Changing an antibody against a ferredoxin-like protein

The target is a ferredoxin-like protein from Alphaproteobacteria: MTGLYQIRVVGGGEFTCGGDERVLLAMERCGAGDIGVGCRGGGCGICRVKVVEGDYRTGKMSAAKVSDSDLQAGYALACRLFPAGNLVIAVE

The starting antibody Fv, numbered sequentially along each chain, is: VH: EVQLVQSGAEVKKPGESLRISCKGSGYTSTSYDIEWVRQMPGKGLEWMGDIDMDSGGTTYSPSFQGHVTISADKSISTAYLQWSSLKASDTAMYYCARRPLVELTNVRYWGQGTLVTVSS VL: DIVMTQTPLSLPVTPGEPASISCKSSQSLYYSYLGKNRLTWYLQKPGQSPQLLIYWASNRASGVPDRFSGSGSGTDFTLKISRVEAEDVGVYYCQNDLDLPSTFGQGTKLEIK

This is the structural model for those sequences.
């Protein structure tokens, strides 16, 4: 399965996301609503999640909203988050 | 070949509106950002803001927040920079640049620039 | 915002001699997640758009001659030209590419004496 992955939200639903698709946009496309929606550009921080399990890549995000240490701990903004495998994410 | 082609030079009066464009070609993905950069006559480069070409999400430099609008039509790979009411101080060269979304590289491609002249 | 400070602002050089440009940031540009300093150098030749020279502080972009080199880490960065040629004239900019919003240095105008 090239580029199509399962995203599961801890304590929430699940949806599919392409490898080149932002997790936030995939959530919206699938009609899910577990992640808060803000600017969609990586600046506001509203779509912040923690990746609990799985491989991923990120686009550019505000360091004020997701610091270098936050990234190392698995935090990301879902609007700039791309799966590289099935993901388990937490919205807190 | 990646190319960014910007709309032509503009001569405007204060108070008029304007929208300039930046059209990309040589790639098919919308997984990139377009940045706008201002260069006032004889001055350096100023980062104005960017747009995620897929999501439409924008980020602005504080100096430009509320003064310009960045938008896009991803179906034609085009980003826009827009003023509702131009000032003489908006006279400048405006560049767009393509920033790849993937963190593994940071290679940018630049448009040719659009000269905007605002004079009374 | 991260403030980028370039020195010198004007750099007259004799062809064939080395040149060095400093760029200092108000905050570290080191991005330990990728192990990279997110500092970019551009050259804007007279009448042209900016062109990429160096990314991640030390990586030459495709087609950039090896007489250009970037170094430094954290808050202190240097662009060096080992032997200046006439085609190297223009304004050199460093850019903070760590954060949103992004910021540029003031520019260093390199001129032939």
């Amino acid at each position: 399965m090239t580029g199509l992955y399962q995203i599961r939200v801890v304590g929430g639903g699940e949806f599919t996301c392409g490898g080149d698709e932002r997790v936030l946009l995939a959530m919206e496309r699938c009609g899910a609503g577990d992640i808060g929606v803000g600017c969609r550009g990586g600046g506001c921080g509203i779509c912040r999640v923690k990746v609990v399990e799985g491989d991923y890549r990120t686009g550019k995000m505000s360091a004020a909203k997701v610091s270098d240490s936050d990234l190392q701990a698995g935090y990301a903004l879902a609007c700039r988050l791309f799966p590289a495998g099935n993901l388990v994410i937490a919205v807190e | 070949e990646v190319q960014l082609v910007q709309s032509g030079a503009e001569v405007k009066k204060p108070g008029e509106s304007l929208r300039i464009s930046c059209k990309g070609s040589g790639y098919t993905s919308t997984s990139y950002d377009i940045e706008w950069v201002r260069q006032m006559p004889g001055k350096g480069l100023e980062w104005m803001g960017d747009i995620d070409m897929d999501s439409g999400g924008t980020t602005y430099s504080p100096s430009f927040q509320g003064h310009v609008t960045i938008s896009a039509d991803k179906s034609i790979s085009t980003a826009y920079l827009q003023w509702s009411s131009l000032k003489a101080s908006d006279t400048a060269m405006y560049y767009c640049a393509r920033r790849p979304l993937v963190e593994l590289t940071n290679v940018r491609y630049w448009g040719q620039g659009t000269l905007v002249t605002v004079s009374s | 915002d991260i403030v980028m400070t370039q020195t010198p602002l004007s750099l007259p050089v004799t062809p064939g001699e080395p040149a060095s440009i400093s760029c200092k940031s108000s905050q570290s540009l080191y991005y330990s997640y990728l192990g990279k300093n997110r500092l970019t150098w551009y050259l804007q030749k007279p009448g042209q758009s900016p062109q990429l020279l160096i990314y991640w502080a030390s990586n030459r972009a495709s087609g950039v001659p090896d007489r250009f080199s970037g170094s430094g880490s954290g808050t202190d960065f240097t662009l060096k030209i080992s032997r200046v040629e006439a085609e190297d004239v223009g304004v050199y900019y460093c850019q903070n590419d760590l954060d949103l919003p992004s910021t540029f240095g003031q520019g260093t105008k390199l001129e032939i004496k």

All structures and effects on binding come from a model's predictions, not from measurements.

Step 1 makes heavy-chain S55M in CDR-H2, where the serine rests against target Leu25 and Arg40 and hydrogen-bonds to the Arg40 backbone. Computed binding goes down, so the starting design remains the reference. Methionine reaches further, to target Arg22, Leu24 and Cys79, but cannot make that hydrogen bond, which probably matters more than the added packing.

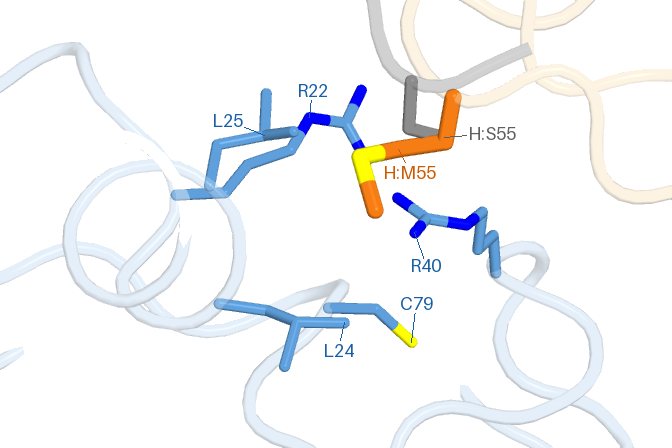
Heavy-chain S55M near target Arg22, Leu25 and Arg40, with the old side chain gray, the new one orange and target residues blue. In every panel, a dashed line is a polar contact in that particular model; the description keeps to bonds found in a majority of the models.

Step 2 is heavy-chain E103L in CDR-H3, replacing a glutamate that only brushes target Thr58, Gly59 and Lys60. The variant is far less likely to bind, by the model, and is dropped. It has no reliable pose to inspect, but a negative charge near Lys60 may help even without close contact.

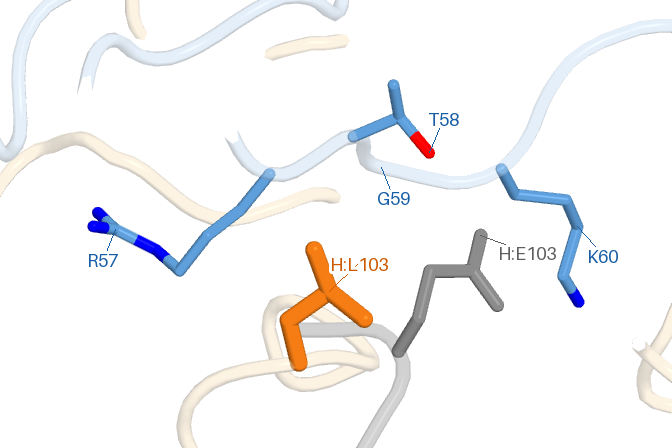
Heavy-chain E103L beside target Thr58, Gly59 and Lys60.

Step 3 tries light-chain D97E+L100T in CDR-L3. Asp97 holds target Lys60 through a salt bridge and a backbone hydrogen bond, while Leu100 lies against Lys60 and Met61. The pair is predicted to impair binding severely and is discarded. The model cannot place the antibody confidently, and either a longer acid or a smaller, more polar residue could be responsible.

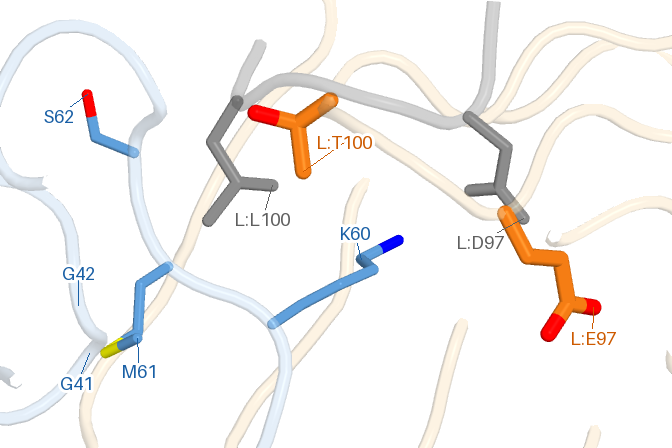
Light-chain D97E+L100T around target Lys60 and Met61.

Step 4 combines light-chain Y31L+D99G. Tyr31, in CDR-L1, touches target Leu71; Asp99, in CDR-L3, hydrogen-bonds to Lys60 and the Ala63 backbone. Computed binding goes up sharply, and this becomes the reference. Leu31 meets target Asp68 and Leu71, and Gly99 makes little contact, but light-chain Leu100 gains a backbone-to-backbone hydrogen bond with target Met61. Glycine may let the loop settle closer, though the two changes are not separated.

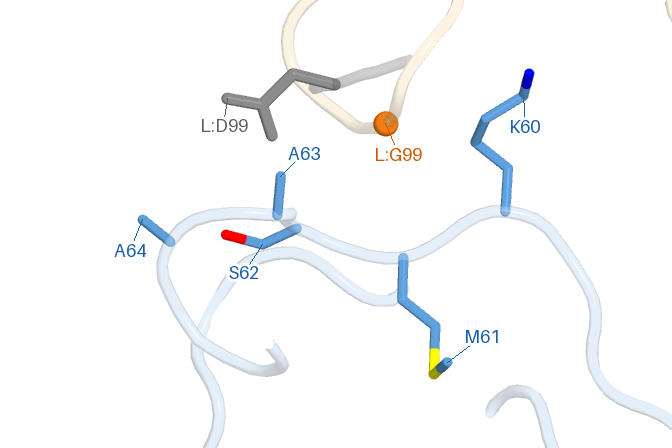
Light-chain D99G beside target Lys60, Met61 and Ala63.

Step 5 pairs heavy-chain S31W+light-chain L100F. Ser31, in CDR-H1, now hydrogen-bonds to target Arg22, and Leu100 sits on Lys60 and Met61. These changes are expected to reduce affinity, so neither is kept. Tryptophan trades the hydrogen bond for packing on target Asp20 and Phe82. Phenylalanine preserves the leucine's contacts, but light-chain Asp97 loses its backbone bond to Lys60. Added bulk seems not to repay the lost polar contacts.

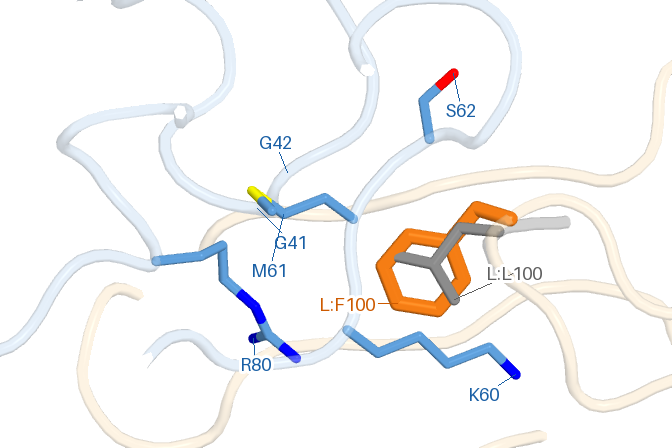
Light-chain L100F near target Lys60, Met61 and Arg80.

Step 6 makes light-chain D97T+L100F, altering the salt bridge to target Lys60 and the leucine against Met61. By the model, the result is much less likely to bind, and the reference stands. Thr97 finds no lasting partner, and Phe100 lacks the backbone bond to Met61. Since Phe100 keeps that bond in step 5, removing the aspartate is a plausible cause.

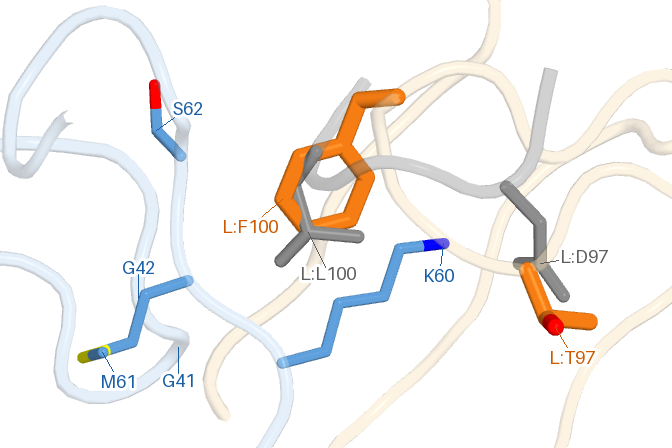
Light-chain D97T+L100F near target Lys60, Met61 and Ser62.

Step 7 is heavy-chain G57T+light-chain L31R. The CDR-H2 glycine grazes target Cys39, Arg40 and Gly41, while the leucine contacts Asp68 and Leu71. Computed binding drops steeply, and both changes are set aside. No dependable pose emerges. Threonine might crowd the target loop, or arginine might suit the greasy Leu71 poorly.

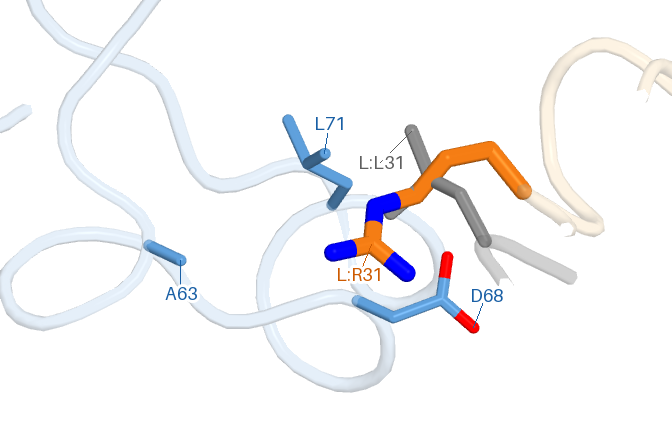
Light-chain L31R beside target Asp68 and Leu71.

Step 8 makes light-chain G99E alone, at the glycine lying lightly against target Lys60, Met61 and Ala63. It is expected to reduce affinity greatly and is not retained. Glutamate presses on target Ala63 and Ala64, and light-chain Leu100 loses both its packing and its backbone bond with Met61. With step 4, this suggests that an acidic side chain here obstructs the backbone pairing that glycine allows.

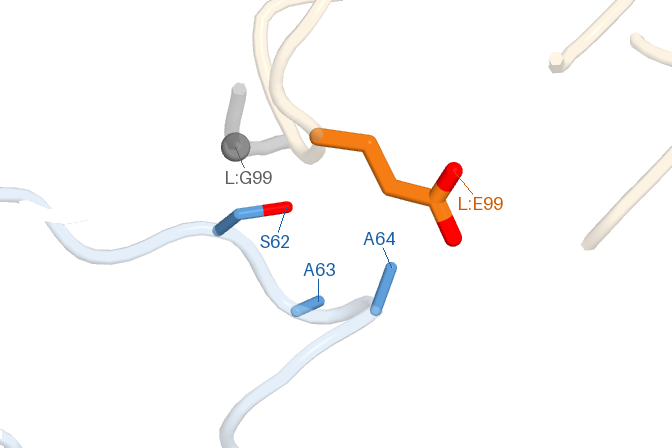
Light-chain G99E near target Ala63 and Ala64, with the old binder laid onto the new pose.

Step 9 applies heavy-chain S55M to the current reference, where serine still hydrogen-bonds to the target Arg40 backbone. The predicted loss of binding is large, so serine stays. Methionine makes the same contacts as in step 1, and heavy-chain Ser31 also loses its bond to target Arg22. Both backgrounds point to a preference for the small hydroxyl side chain.

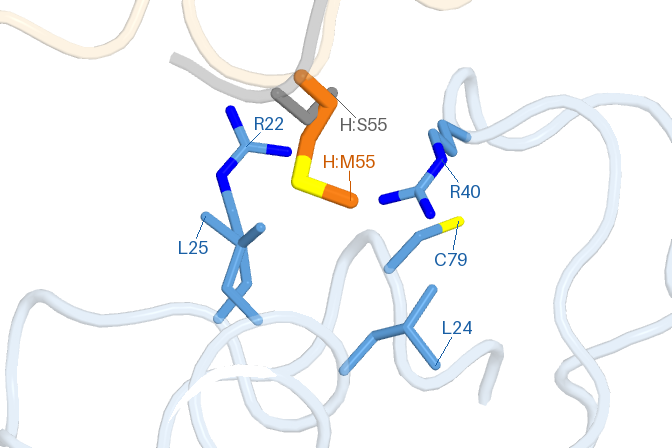
Heavy-chain S55M among target Arg22, Leu24, Leu25, Arg40 and Cys79.

Step 10 tries heavy-chain D52N+light-chain L31R. Asp52, in CDR-H2, forms salt bridges with target Arg22 and Arg80, and Leu31 touches Asp68 and Leu71. Computed binding falls a long way, leaving the reference unchanged. Neutral asparagine hydrogen-bonds to Arg22 but gives up both salt bridges, and Arg31 touches Leu71 without pairing with Asp68. The lost charge is a likely cost, although L31R also appears in step 7 and may share the blame.

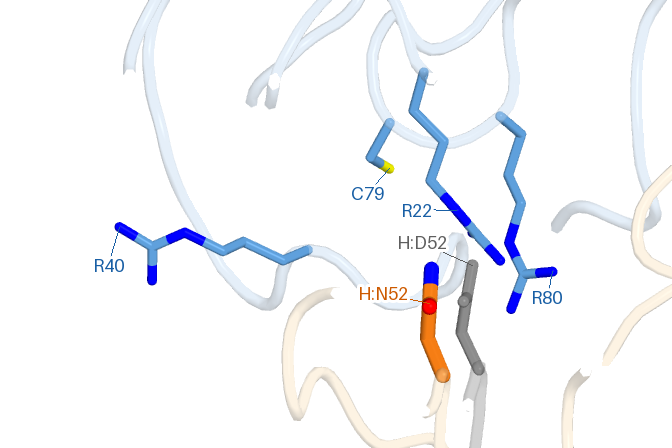
Heavy-chain D52N near target Arg22 and Arg80.

Step 11 combines heavy-chain R99D+light-chain L34E. Arg99, in CDR-H3, sits close to the likewise positive target Lys60 and Arg80; Leu34, in CDR-L1, has no stable contact. The pair is predicted to improve binding and becomes the reference. Asp99 forms a salt bridge with Lys60, while Glu34 lies against target Arg57 and hydrogen-bonds to the Thr58 backbone. CDR-L1 shifts its contacts from Asp68 and Leu71 toward Tyr56. Turning repulsion into attraction probably helps, but either change could supply the gain.

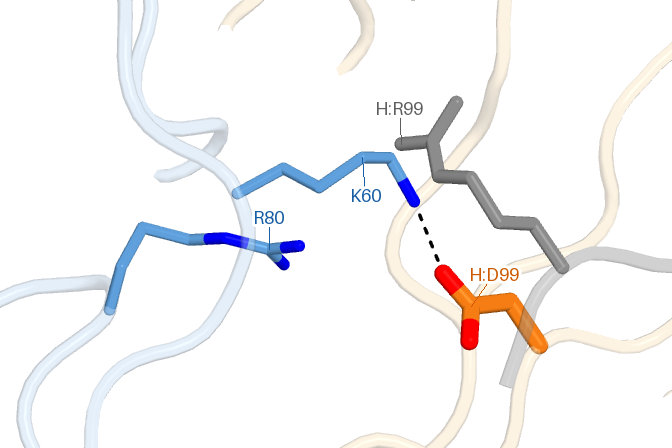
Heavy-chain R99D beside target Lys60 and Arg80.

Step 12 is heavy-chain G57A+light-chain L98F. Gly57 skims target Cys39 to Gly41, and Leu98, in CDR-L3, pairs its backbone with Met61. The model finds this variant less likely to bind, so it is dropped. Alanine contacts Cys39 and phenylalanine reaches Asp68 and Leu71, but the Leu98 backbone bond disappears, along with heavy-chain contacts to target Asp20, Arg22 and Leu25. The larger residues may nudge the antibody out of position.

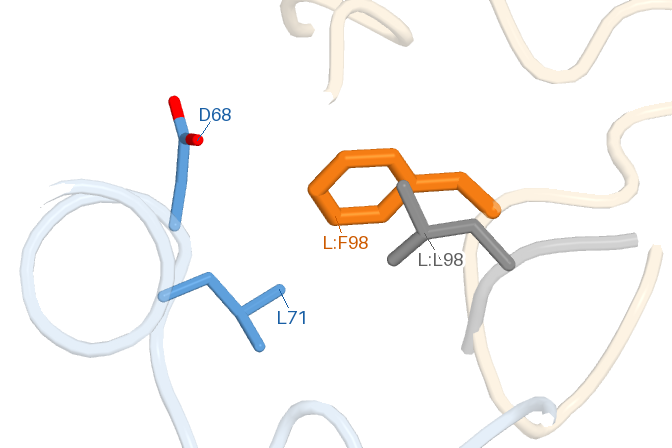
Light-chain L98F beside target Asp68 and Leu71.

Step 13 makes light-chain Y33F+L100D. Tyr33, in CDR-L1, covers target Tyr56 to Thr58 and hydrogen-bonds to Thr58; Leu100 rests on Gly42, Lys60 and Met61. Computed binding goes down, and neither change survives. Phenylalanine loses the hydrogen bond. Aspartate gains a salt bridge to Lys60 and keeps its backbone bonds, but stops packing on Gly42 and Met61. Another acid near the lysine apparently does not offset these losses.

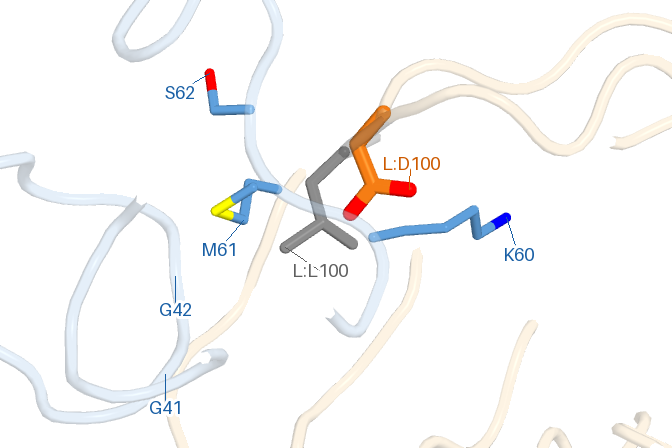
Light-chain Y33F+L100D is shown at position 100, near target Gly42, Lys60 and Met61.

Step 14 tries light-chain L31F, where leucine now only grazes target Thr58 and Leu71. This is predicted to impair binding, and leucine is retained. The ring settles on Leu71, while light-chain Tyr33 leaves target Arg57 and Thr58 for Gly54 and Asp55. The bulkier residue seems to displace a useful neighbor.

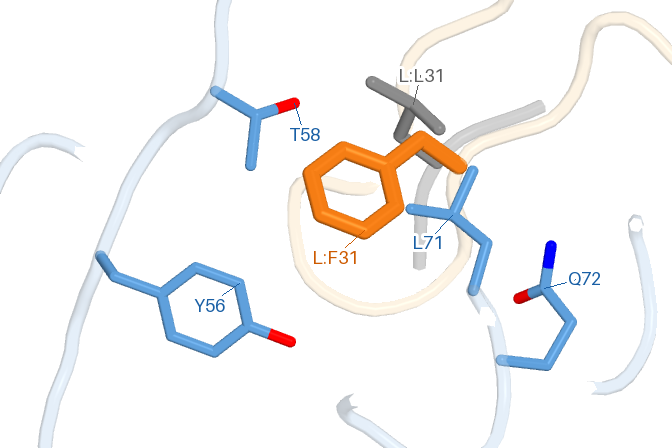
Light-chain L31F near target Tyr56, Thr58 and Leu71.

Step 15 is light-chain S28T, at a CDR-L1 serine just within reach of target Asp68. Computed binding is essentially unchanged, and the reference holds. Threonine makes fuller contact with Asp68, which apparently counts for little here.

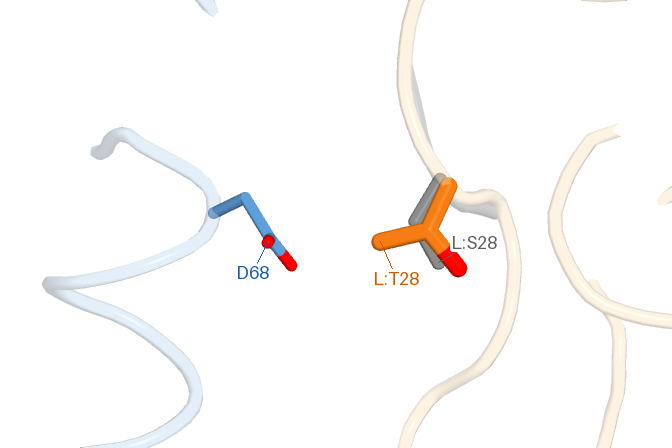
Light-chain S28T beside target Asp68.

Step 16 makes heavy-chain D50Q in CDR-H2, where the aspartate now forms a salt bridge with target Lys60. The change is expected to enhance affinity and is kept. Glutamine hydrogen-bonds to the same lysine. Heavy-chain Glu35 and Asp99 already offer it negative charge, so a neutral partner may relieve repulsion among the acids.

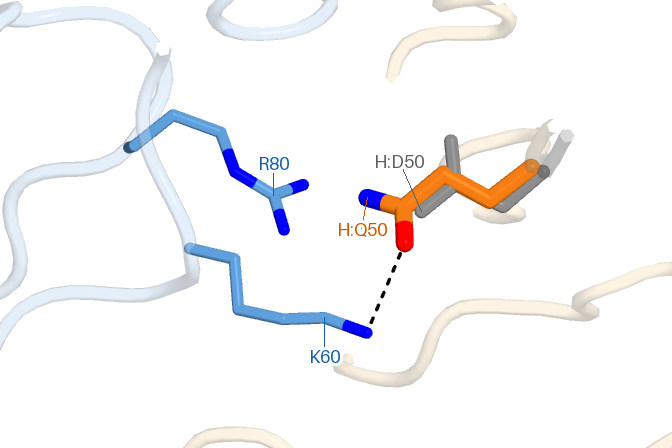
Heavy-chain D50Q near target Lys60 and Arg80.

The best design carries heavy-chain D50Q+R99D and light-chain Y31L+L34E+D99G. It has a confidently modelled interface and is far more likely to bind than the start, by the model: VH: EVQLVQSGAEVKKPGESLRISCKGSGYTSTSYDIEWVRQMPGKGLEWMGQIDMDSGGTTYSPSFQGHVTISADKSISTAYLQWSSLKASDTAMYYCARDPLVELTNVRYWGQGTLVTVSS VL: DIVMTQTPLSLPVTPGEPASISCKSSQSLYLSYEGKNRLTWYLQKPGQSPQLLIYWASNRASGVPDRFSGSGSGTDFTLKISRVEAEDVGVYYCQNDLGLPSTFGQGTKLEIK

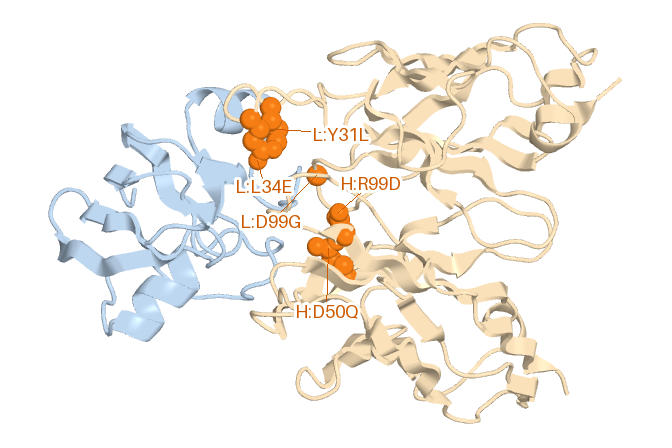
The final complex, with the target pale blue, the binder pale orange and side chains that differ from the start as orange spheres.

The predictions favor a binder that meets the target's positive residues with well-placed acids. Heavy-chain Asp33, Asp52 and Asp54 engage target Arg22 and Arg80, while heavy-chain Glu35, Asp99 and neutral Gln50 surround Lys60. Heavy-chain Glu103 and light-chain Asp97 also appear worth preserving, but more negative charge is not always better.

Elsewhere, the model prefers a close fit: heavy-chain Ser55 to bond with the target Arg40 backbone, light-chain Gly99 and Leu100 to pair with the Met61 loop, and light-chain Tyr33 and Glu34 to hydrogen-bond with Thr58. The predictions argue against a positive residue beside Lys60, enlarging heavy-chain Gly57 or light-chain Leu31, and trading hydrogen bonds for bulk, although several of these preferences rest on paired changes.